Student: The target is a PaaI family thioesterase from Sulfuritalea sp., or possibly one domain of it: MTNDIPEGFKPLKRGGGYLTSLGPWYYRIDASKGGERGQMVLAIRVEDRHTNIRHIAHGGFLVSMFDTALGIVVSSSKEPPQPIVTVSLTTNFVSGAEPGDWVEAHVDLDRMGGRLAYASCTLVCGERVIMTGTGVFALMKPAVPKERTDG

The starting design is a 73-residue minibinder: MKHLSPEERRALIIEAGETLLEGDDEEAEAAVDELVRLARARGKTELVKEIDAYLQAKPVVPFVRDVLVEKIL

Predicted starting complex, target first:
């Protein structure tokens, strides 16, 4: 099992309890998408703990990665980031991912509507397609600012 | 509060931004407080009102760090 991190990837440290429990996650910025900021490519090295009884990545783990990658791109397409919740995911389990596989999530932002956002995602390991699909996200109101004290 | 040179202030802003992205949860919370203090010191009162909008999405991603640091500088 190699621990090599492909060139350009950095650890993604923040994500809340559930996402962190699946980590460690990595990211790079794809300069060909997302305008001047670029766009995040989320990645992970599959480990034994991510696998089902047949020793391939659990479908739920892949869906968790898929949902996370889509959400990051949709929310970060706005400044400040757009709060969202997942409305639906449509996924195709194209091939398995095995321990040692480096899996990357590549997202296309299809449309930012007034109330909904639409995005597509493909999970790949090298040229092998692991998962394809789409997500629909509801755009939520921004959080009310906290009152902050001086000092 | 001690007056900082522009170079010292810039370094503190950059360091707090790095900690926000790469620190543990406790360090990241402290980094938010530090960024708020530094933003106030730079007269960025509108940013202080809006900072929670930048931090509500999880995970905090590199562009959020970059934008906050840039707006304070």
């Amino acid at each position: 099992m190699t621990n090599d991190i492909p060139e350009g990837f950095k650890p993604l440290k923040r994500g809340g309890g559930y996402l962190t429990s699946l980590g460690p996650w990595y990211y790079r910025i794809d300069a060909s998408k997302g305008g001047e900021r670029g766009q995040m490519v989320l990645a992970i090295r599959v480990e034994d703990r991510h696998t089902n009884i047949r020793h391939i990545a659990h479908g739920g783990f892949l869906v968790s990665m898929f949902d996370t990658a889509l959400g990051i791109v949709v929310s970060s397409s706005k400044e400040p980031p757009q709060p969202i919740v997942t409305v639906s995911l449509t996924t195709n389990f194209v091939s398995g991912a095995e321990p040692g596989d480096w899996v990357e999530a590549h997202v296309d932002l299809d449309r930012m509507g007034g109330r909904l956002a639409y995005a597509s995602c493909t999970l790949v390991c090298g040229e092998r397609v692991i998962m394809t699909g789409t997500g629909v996200f509801a755009l939520m109101k921004p959080a009310v600012p906290k009152e902050r004290t001086d000092g | 509060m001690k007056h900082l040179s522009p170079e010292e202030r810039r370094a503190l802003i950059i360091e707090a931004g790095e900690t926000l992205l790469e620190g543990d949860d406790e360090e990241a919370e402290a980094a938010v407080d530090e960024l708020v203090r530094l933003a106030r010191a730079r007269g960025k009162t509108e940013l202080v009102k809006e900072i929670d909008a930048y931090l509500q999405a999880k995970p905090v991603v590199p562009f959020v760090r970059d934008v906050l640091v840039e707006k304070i500088l």

Where do they meet?

Tutor: The binder lies across the target's loop around R14, a helix bearing I72 and S76, and the E79 to P81 loop, with further contacts near R37 and the tail around R148. All structures and outcomes here are computed, and no affinity is measured. Each design changes the binder and is compared with the template, meaning the best design so far.

Student: What does K71N do in the binder's fourth helix?

Tutor: It is predicted to diminish binding sharply. The lysine forms a salt bridge with target E79, whereas asparagine is shorter and neutral. Lost charge pairing is a plausible cause, though no reliable binding mode emerges to check against.

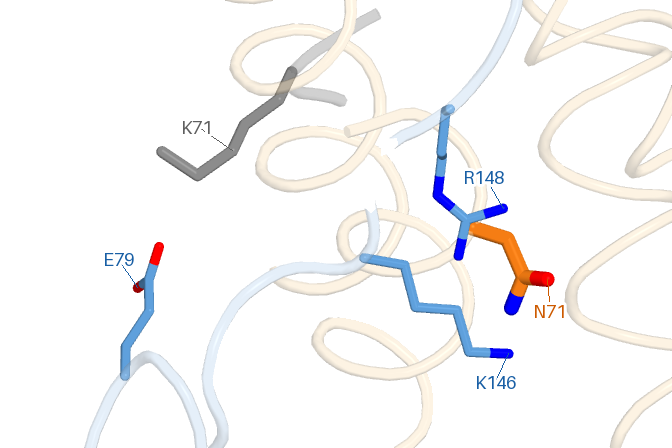
K71N, in the earlier pose, near target E79, with the old side chain gray, the new one orange and target residues blue. Here and below, any dashes link polar atoms that lie close in one sampled model; the discussion ignores those that don't recur across predictions.

Student: And D52E/V64Y/V67R?

Tutor: Computed binding goes up, and this becomes the template. In the third helix, E52 keeps the salt bridge to target R148. In the fourth, V64 rests against target P81, while the larger tyrosine reaches target R37, S76, K78 and E79 and adds hydrogen bonds. R67 turns a simple contact with target E79 into a salt bridge. The whole binder shifts too, so no single change can take the credit.

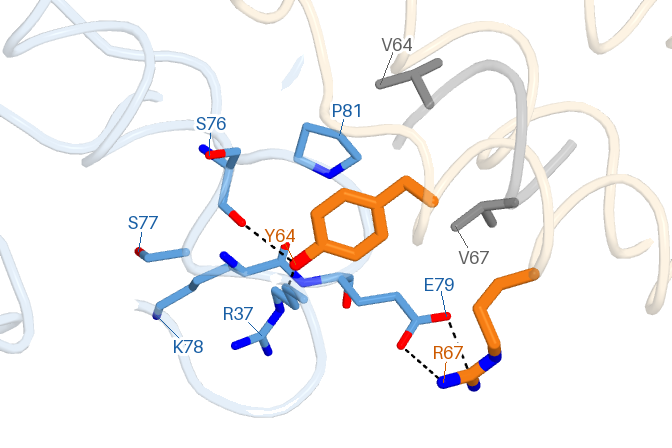
V64Y and V67R among target R37, S76, K78, E79 and P81.

Student: How about A28V/L55M/Y64F?

Tutor: That is a much poorer predicted binder, with no dependable placement. In the template, A28 in the second helix lies against target R14, and L55 in the third only grazes the target. Valine may crowd that arginine, and phenylalanine lacks Y64's hydroxyl, but the effects cannot be separated.

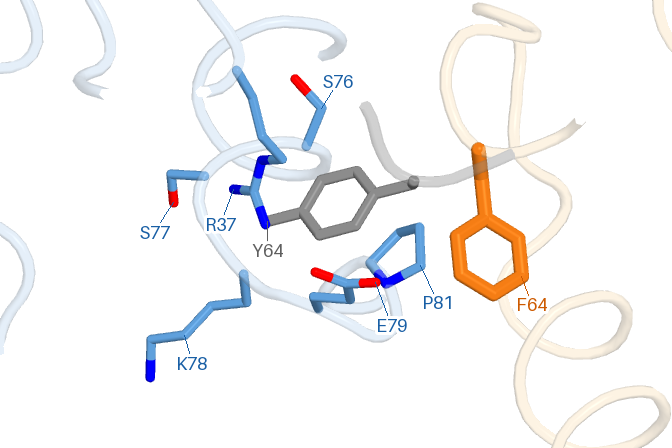
Y64F beside target R37, S76, K78 and E79.

Student: What happens with E22I/Q56M/V61A?

Tutor: The design is predicted to bind more weakly. Position 22, in the first helix, is peripheral either way. In the loop after the third helix, M56 gives up glutamine's hydrogen bond to the backbone of target A143, and A61 loses valine's nonpolar contact with target I29. Either loss could matter.

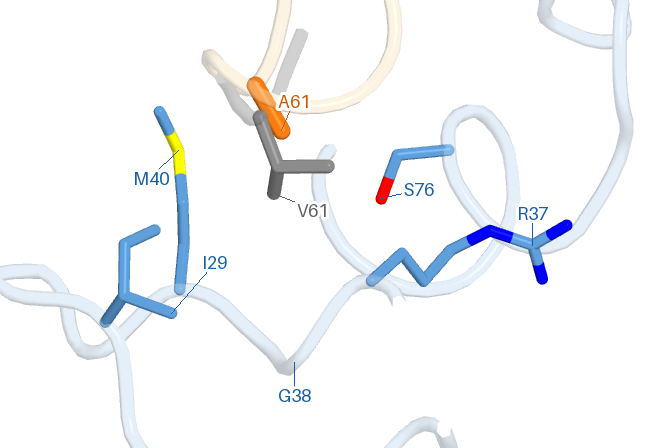
V61A near target I29, R37 and M40.

Student: What about E52I alone?

Tutor: It is predicted to impair binding severely, leaving the binder's position uncertain. The glutamate lies along target P145 and pairs with target R148. Isoleucine offers no charge to that arginine, which probably contributes.

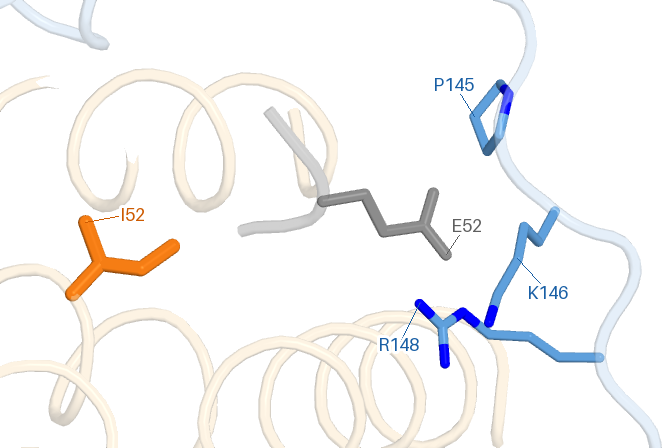
E52I, in the earlier pose, near target P145 and R148.

Student: And D24A/A28Q/P62L?

Tutor: Computed binding goes down steeply, and no trustworthy complex appears. D24, in a loop, hardly reaches the target, but A28 meets target R14, and P62, at the start of the fourth helix, meets target I29. Larger side chains might fit poorly at either spot, and replacing proline also frees the backbone.

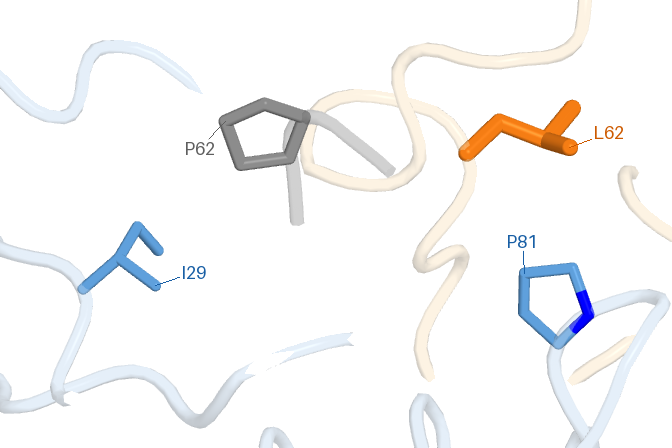
P62L, in the earlier pose, near target I29 and P81.

Student: What does A28W do by itself?

Tutor: It makes a poorer predicted binder, with no settled binding mode. Tryptophan can stack on arginine, but alanine already sits against target R14. With the valine and glutamine designs, this suggests limited room, although only tryptophan is tried alone.

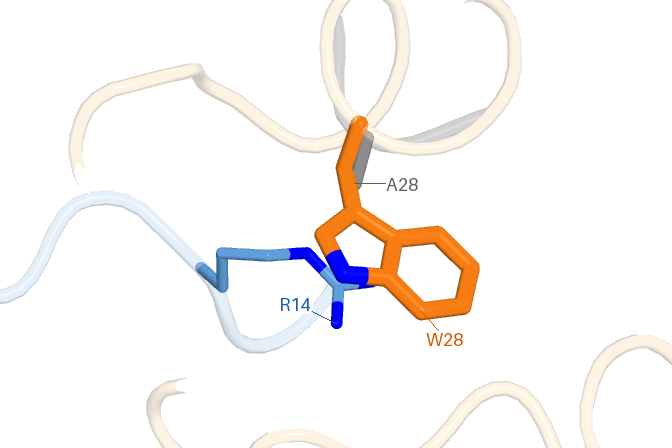
A28W beside target R14.

Student: And V32A, in the same helix?

Tutor: Predicted binding is essentially unchanged, so the template stays. Valine only brushes target R148, and alanine makes no consistent contact, so there seems little to lose.

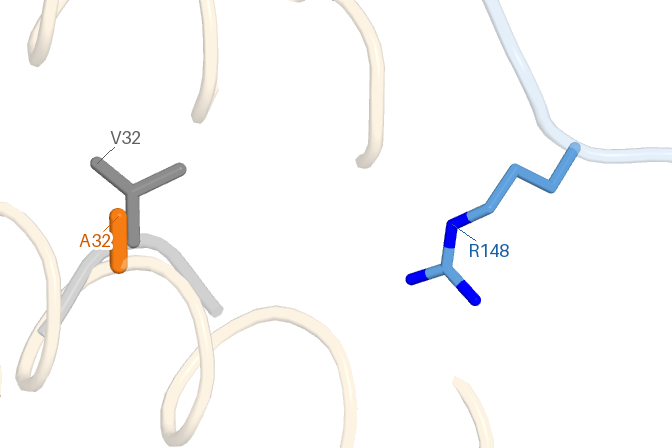
V32A near target R148.

Student: How does F63K fare in the fourth helix?

Tutor: Computed binding holds about level, and the change is not kept. Both side chains lie against target E36 and R37. Lysine's long carbon chain apparently substitutes for the ring beside these charged residues.

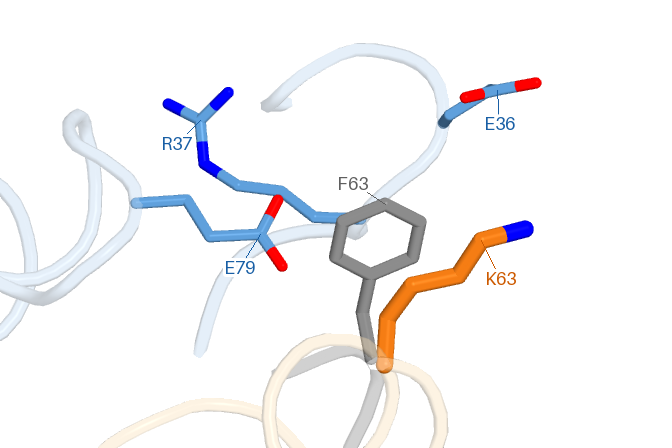
F63K alongside target E36 and R37.

Student: What about E52R/A57S/P59K?

Tutor: Together they are predicted to diminish binding. R52 puts a positive charge beside target R148, where there was a salt bridge. In the loop, S57 still touches target P81, but K59 keeps only target I72, losing proline's contacts with target L12 and R14. Repulsion and looser packing are both plausible causes.

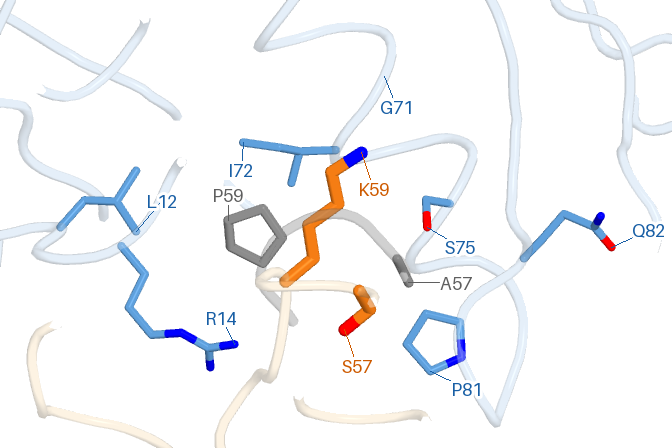
P59K and A57S near target L12, R14, I72 and P81.

Student: And K71I?

Tutor: It is predicted to bind far more weakly, without a credible placement. Like asparagine, isoleucine cannot form a salt bridge with target E79. A polar and a nonpolar replacement faring alike points to lysine's charge or reach.

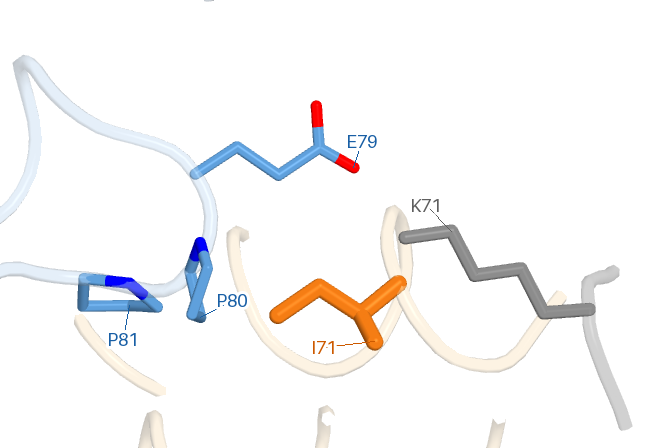
K71I, in the earlier pose, near target E79.

Student: What does P59D do?

Tutor: Computed binding goes down, and the arrangement becomes uncertain. Proline nestles among target L12, R14 and I72. Aspartate might pair with the arginine, but placing a charge against leucine and isoleucine is probably costly.

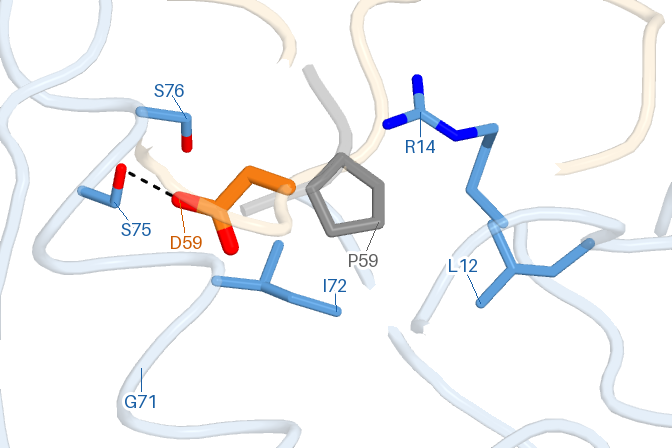
P59D among target L12, R14 and I72.

Student: And D33Y, in the second helix?

Tutor: This is a far poorer predicted binder, with no reliable complex to inspect. The aspartate forms a salt bridge with target R148. Tyrosine removes the charge and adds bulk, and this design cannot distinguish those effects.

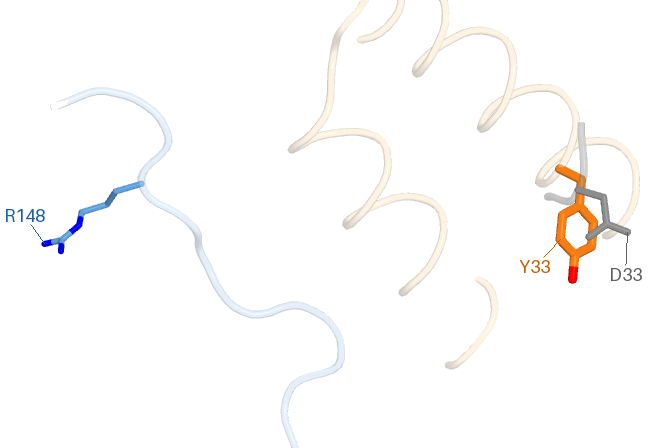
D33Y near target R148.

Student: How about E50D, in the third helix?

Tutor: It makes little difference to predicted binding and is not adopted. Both acids touch target P80. The shorter one no longer sits close to the like charge of target E79, but that brings no evident benefit.

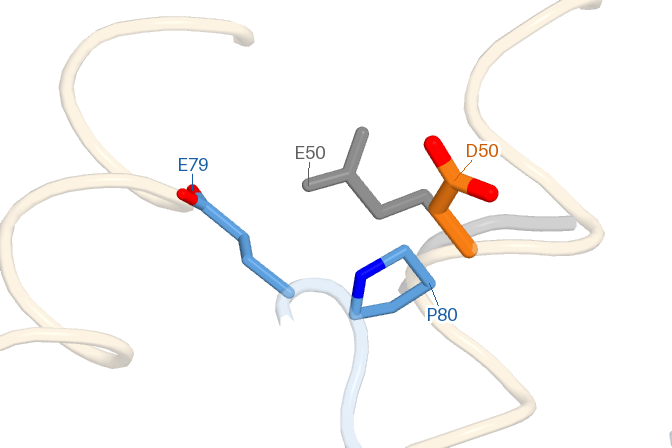
E50D beside target E79 and P80.

Student: What happens with D33N/L55F/P59V?

Tutor: Computed binding stays about the same, as does the template. N33 loses the salt bridge to target R148, and V59 retains only target I72. Meanwhile F55 leans on target R14 and hydrogen-bonds to it through the binder's backbone. Gains may offset losses. Still, the D33 salt bridge is dispensable here, so bulk may be part of tyrosine's problem.

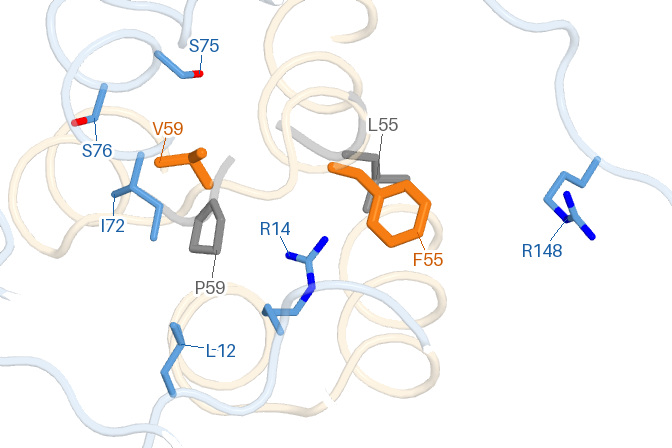
P59V and L55F near target L12, R14 and I72.

Student: And A57S on its own?

Tutor: It is predicted to impair binding greatly, leaving no convincing placement. Alanine's methyl rests on target P81, where a hydroxyl may be unwelcome. Yet serine keeps that contact in E52R/A57S/P59K, which suffers less, so the contacts do not explain the size of this drop.

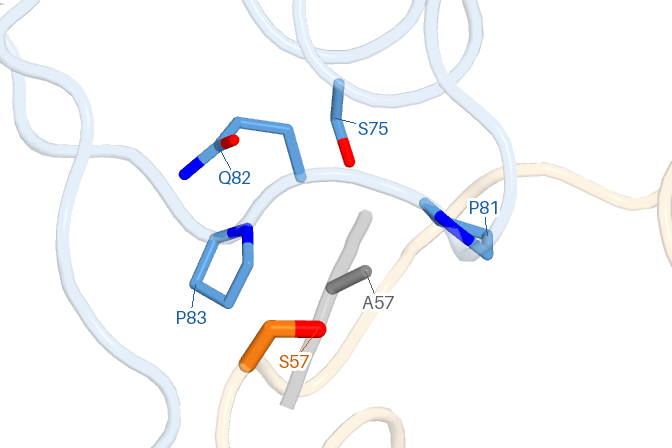
A57S, in the earlier pose, beside target P81.

Student: What about Y64M?

Tutor: It is predicted to boost binding greatly and becomes the template. Methionine gives up tyrosine's hydrogen bonds, stays against target R37, S76 and E79, and adds target P81. A flexible nonpolar chain probably fits this spot better than a rigid ring, and the hydroxyl appears unnecessary. Elsewhere, binder E22 gains a hydrogen bond to target Y27.

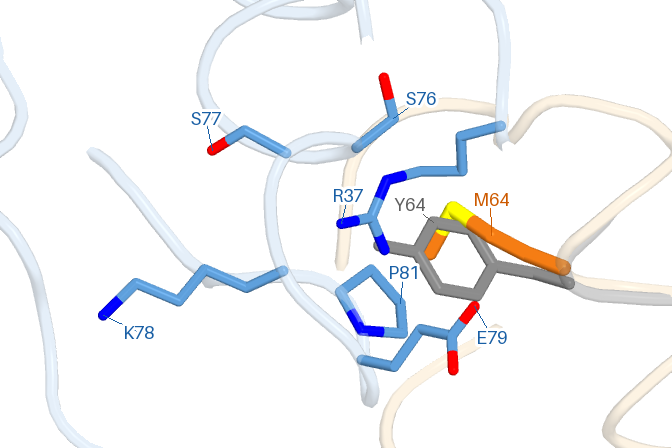
Y64M among target R37, S76, E79 and P81.

Student: And K58Q/V61T/F63L?

Tutor: That design is predicted to bind more weakly. In the loop, K58 stretches across target G71, I72, S75 and I84, and the shorter glutamine misses I84. T61 keeps valine's partners and adds a hydrogen bond to the backbone of target R37, while L63 keeps phenylalanine's partners. Binder P59 also loses target I72. Poorer loop packing may outweigh new salt bridges to the target's tail.

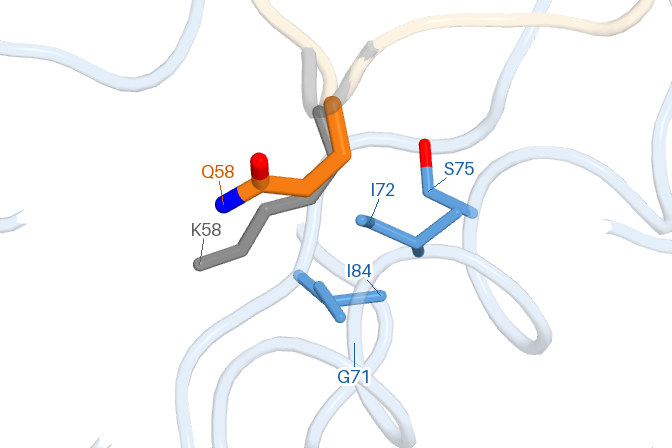
K58Q beside target G71, I72, S75 and I84.

Student: What does L55A do?

Tutor: It is predicted to improve binding and is carried forward. Leucine scarcely reaches target R14, but with alanine the binder's backbone hydrogen-bonds to that residue at positions 55 and 57, and binder Y54 gains contact with target P80. Trimming the side chain may let the backbone settle closer, though the design containing F55 also makes the bond at 55, so smallness is not required for it.

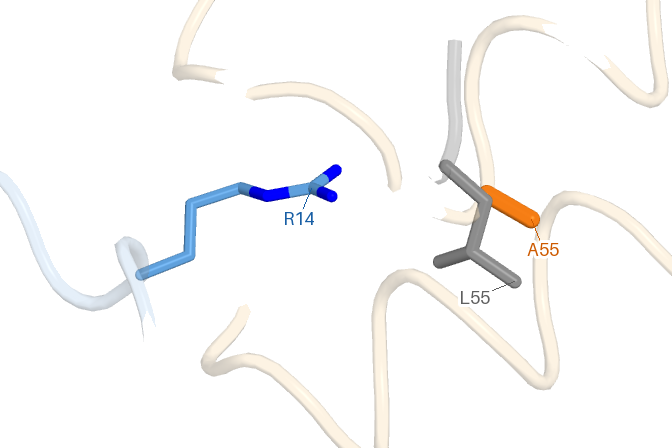
L55A beside target R14.

Student: Which design is best overall?

Tutor: The one just described, carrying D52E/L55A/V64M/V67R relative to the start. It is predicted to bind far more tightly, with a confidently modelled interface: MKHLSPEERRALIIEAGETLLEGDDEEAEAAVDELVRLARARGKTELVKEIEAYAQAKPVVPFMRDRLVEKIL

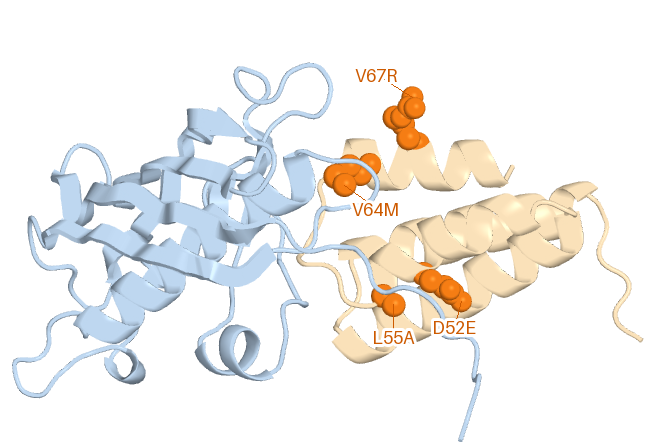
The whole final complex, with the target pale blue, the binder pale orange and side chains that differ from the start as orange spheres.

Student: So what does this target want from a binder?

Tutor: The predictions favor a close fit from the end of the third helix into the fourth. Target R14 takes hydrogen bonds from the binder's backbone at 54, 55 and 57, with binder D25 and A28 alongside. Alanine suits 28, 55 and 57. The loop supplies a long K58 reaching target I84, P59 against target L12 and I72, and V61 and P62 against target I29. The clearest single gain is flexible, nonpolar methionine at 64, between target R37 and P81.

They also favor positive charge near target E79, through binder R67 and K71, and an acid at 52. Neither E52 nor K71 makes a steady contact in the final model, so their importance is inferred from earlier templates. Positions 32, 50 and 63 tolerate the single changes tried. The things to avoid are bulk at 28, tyrosine at 33, serine at 57, charge at 59, and losing the acid at 52 or the lysine at 71.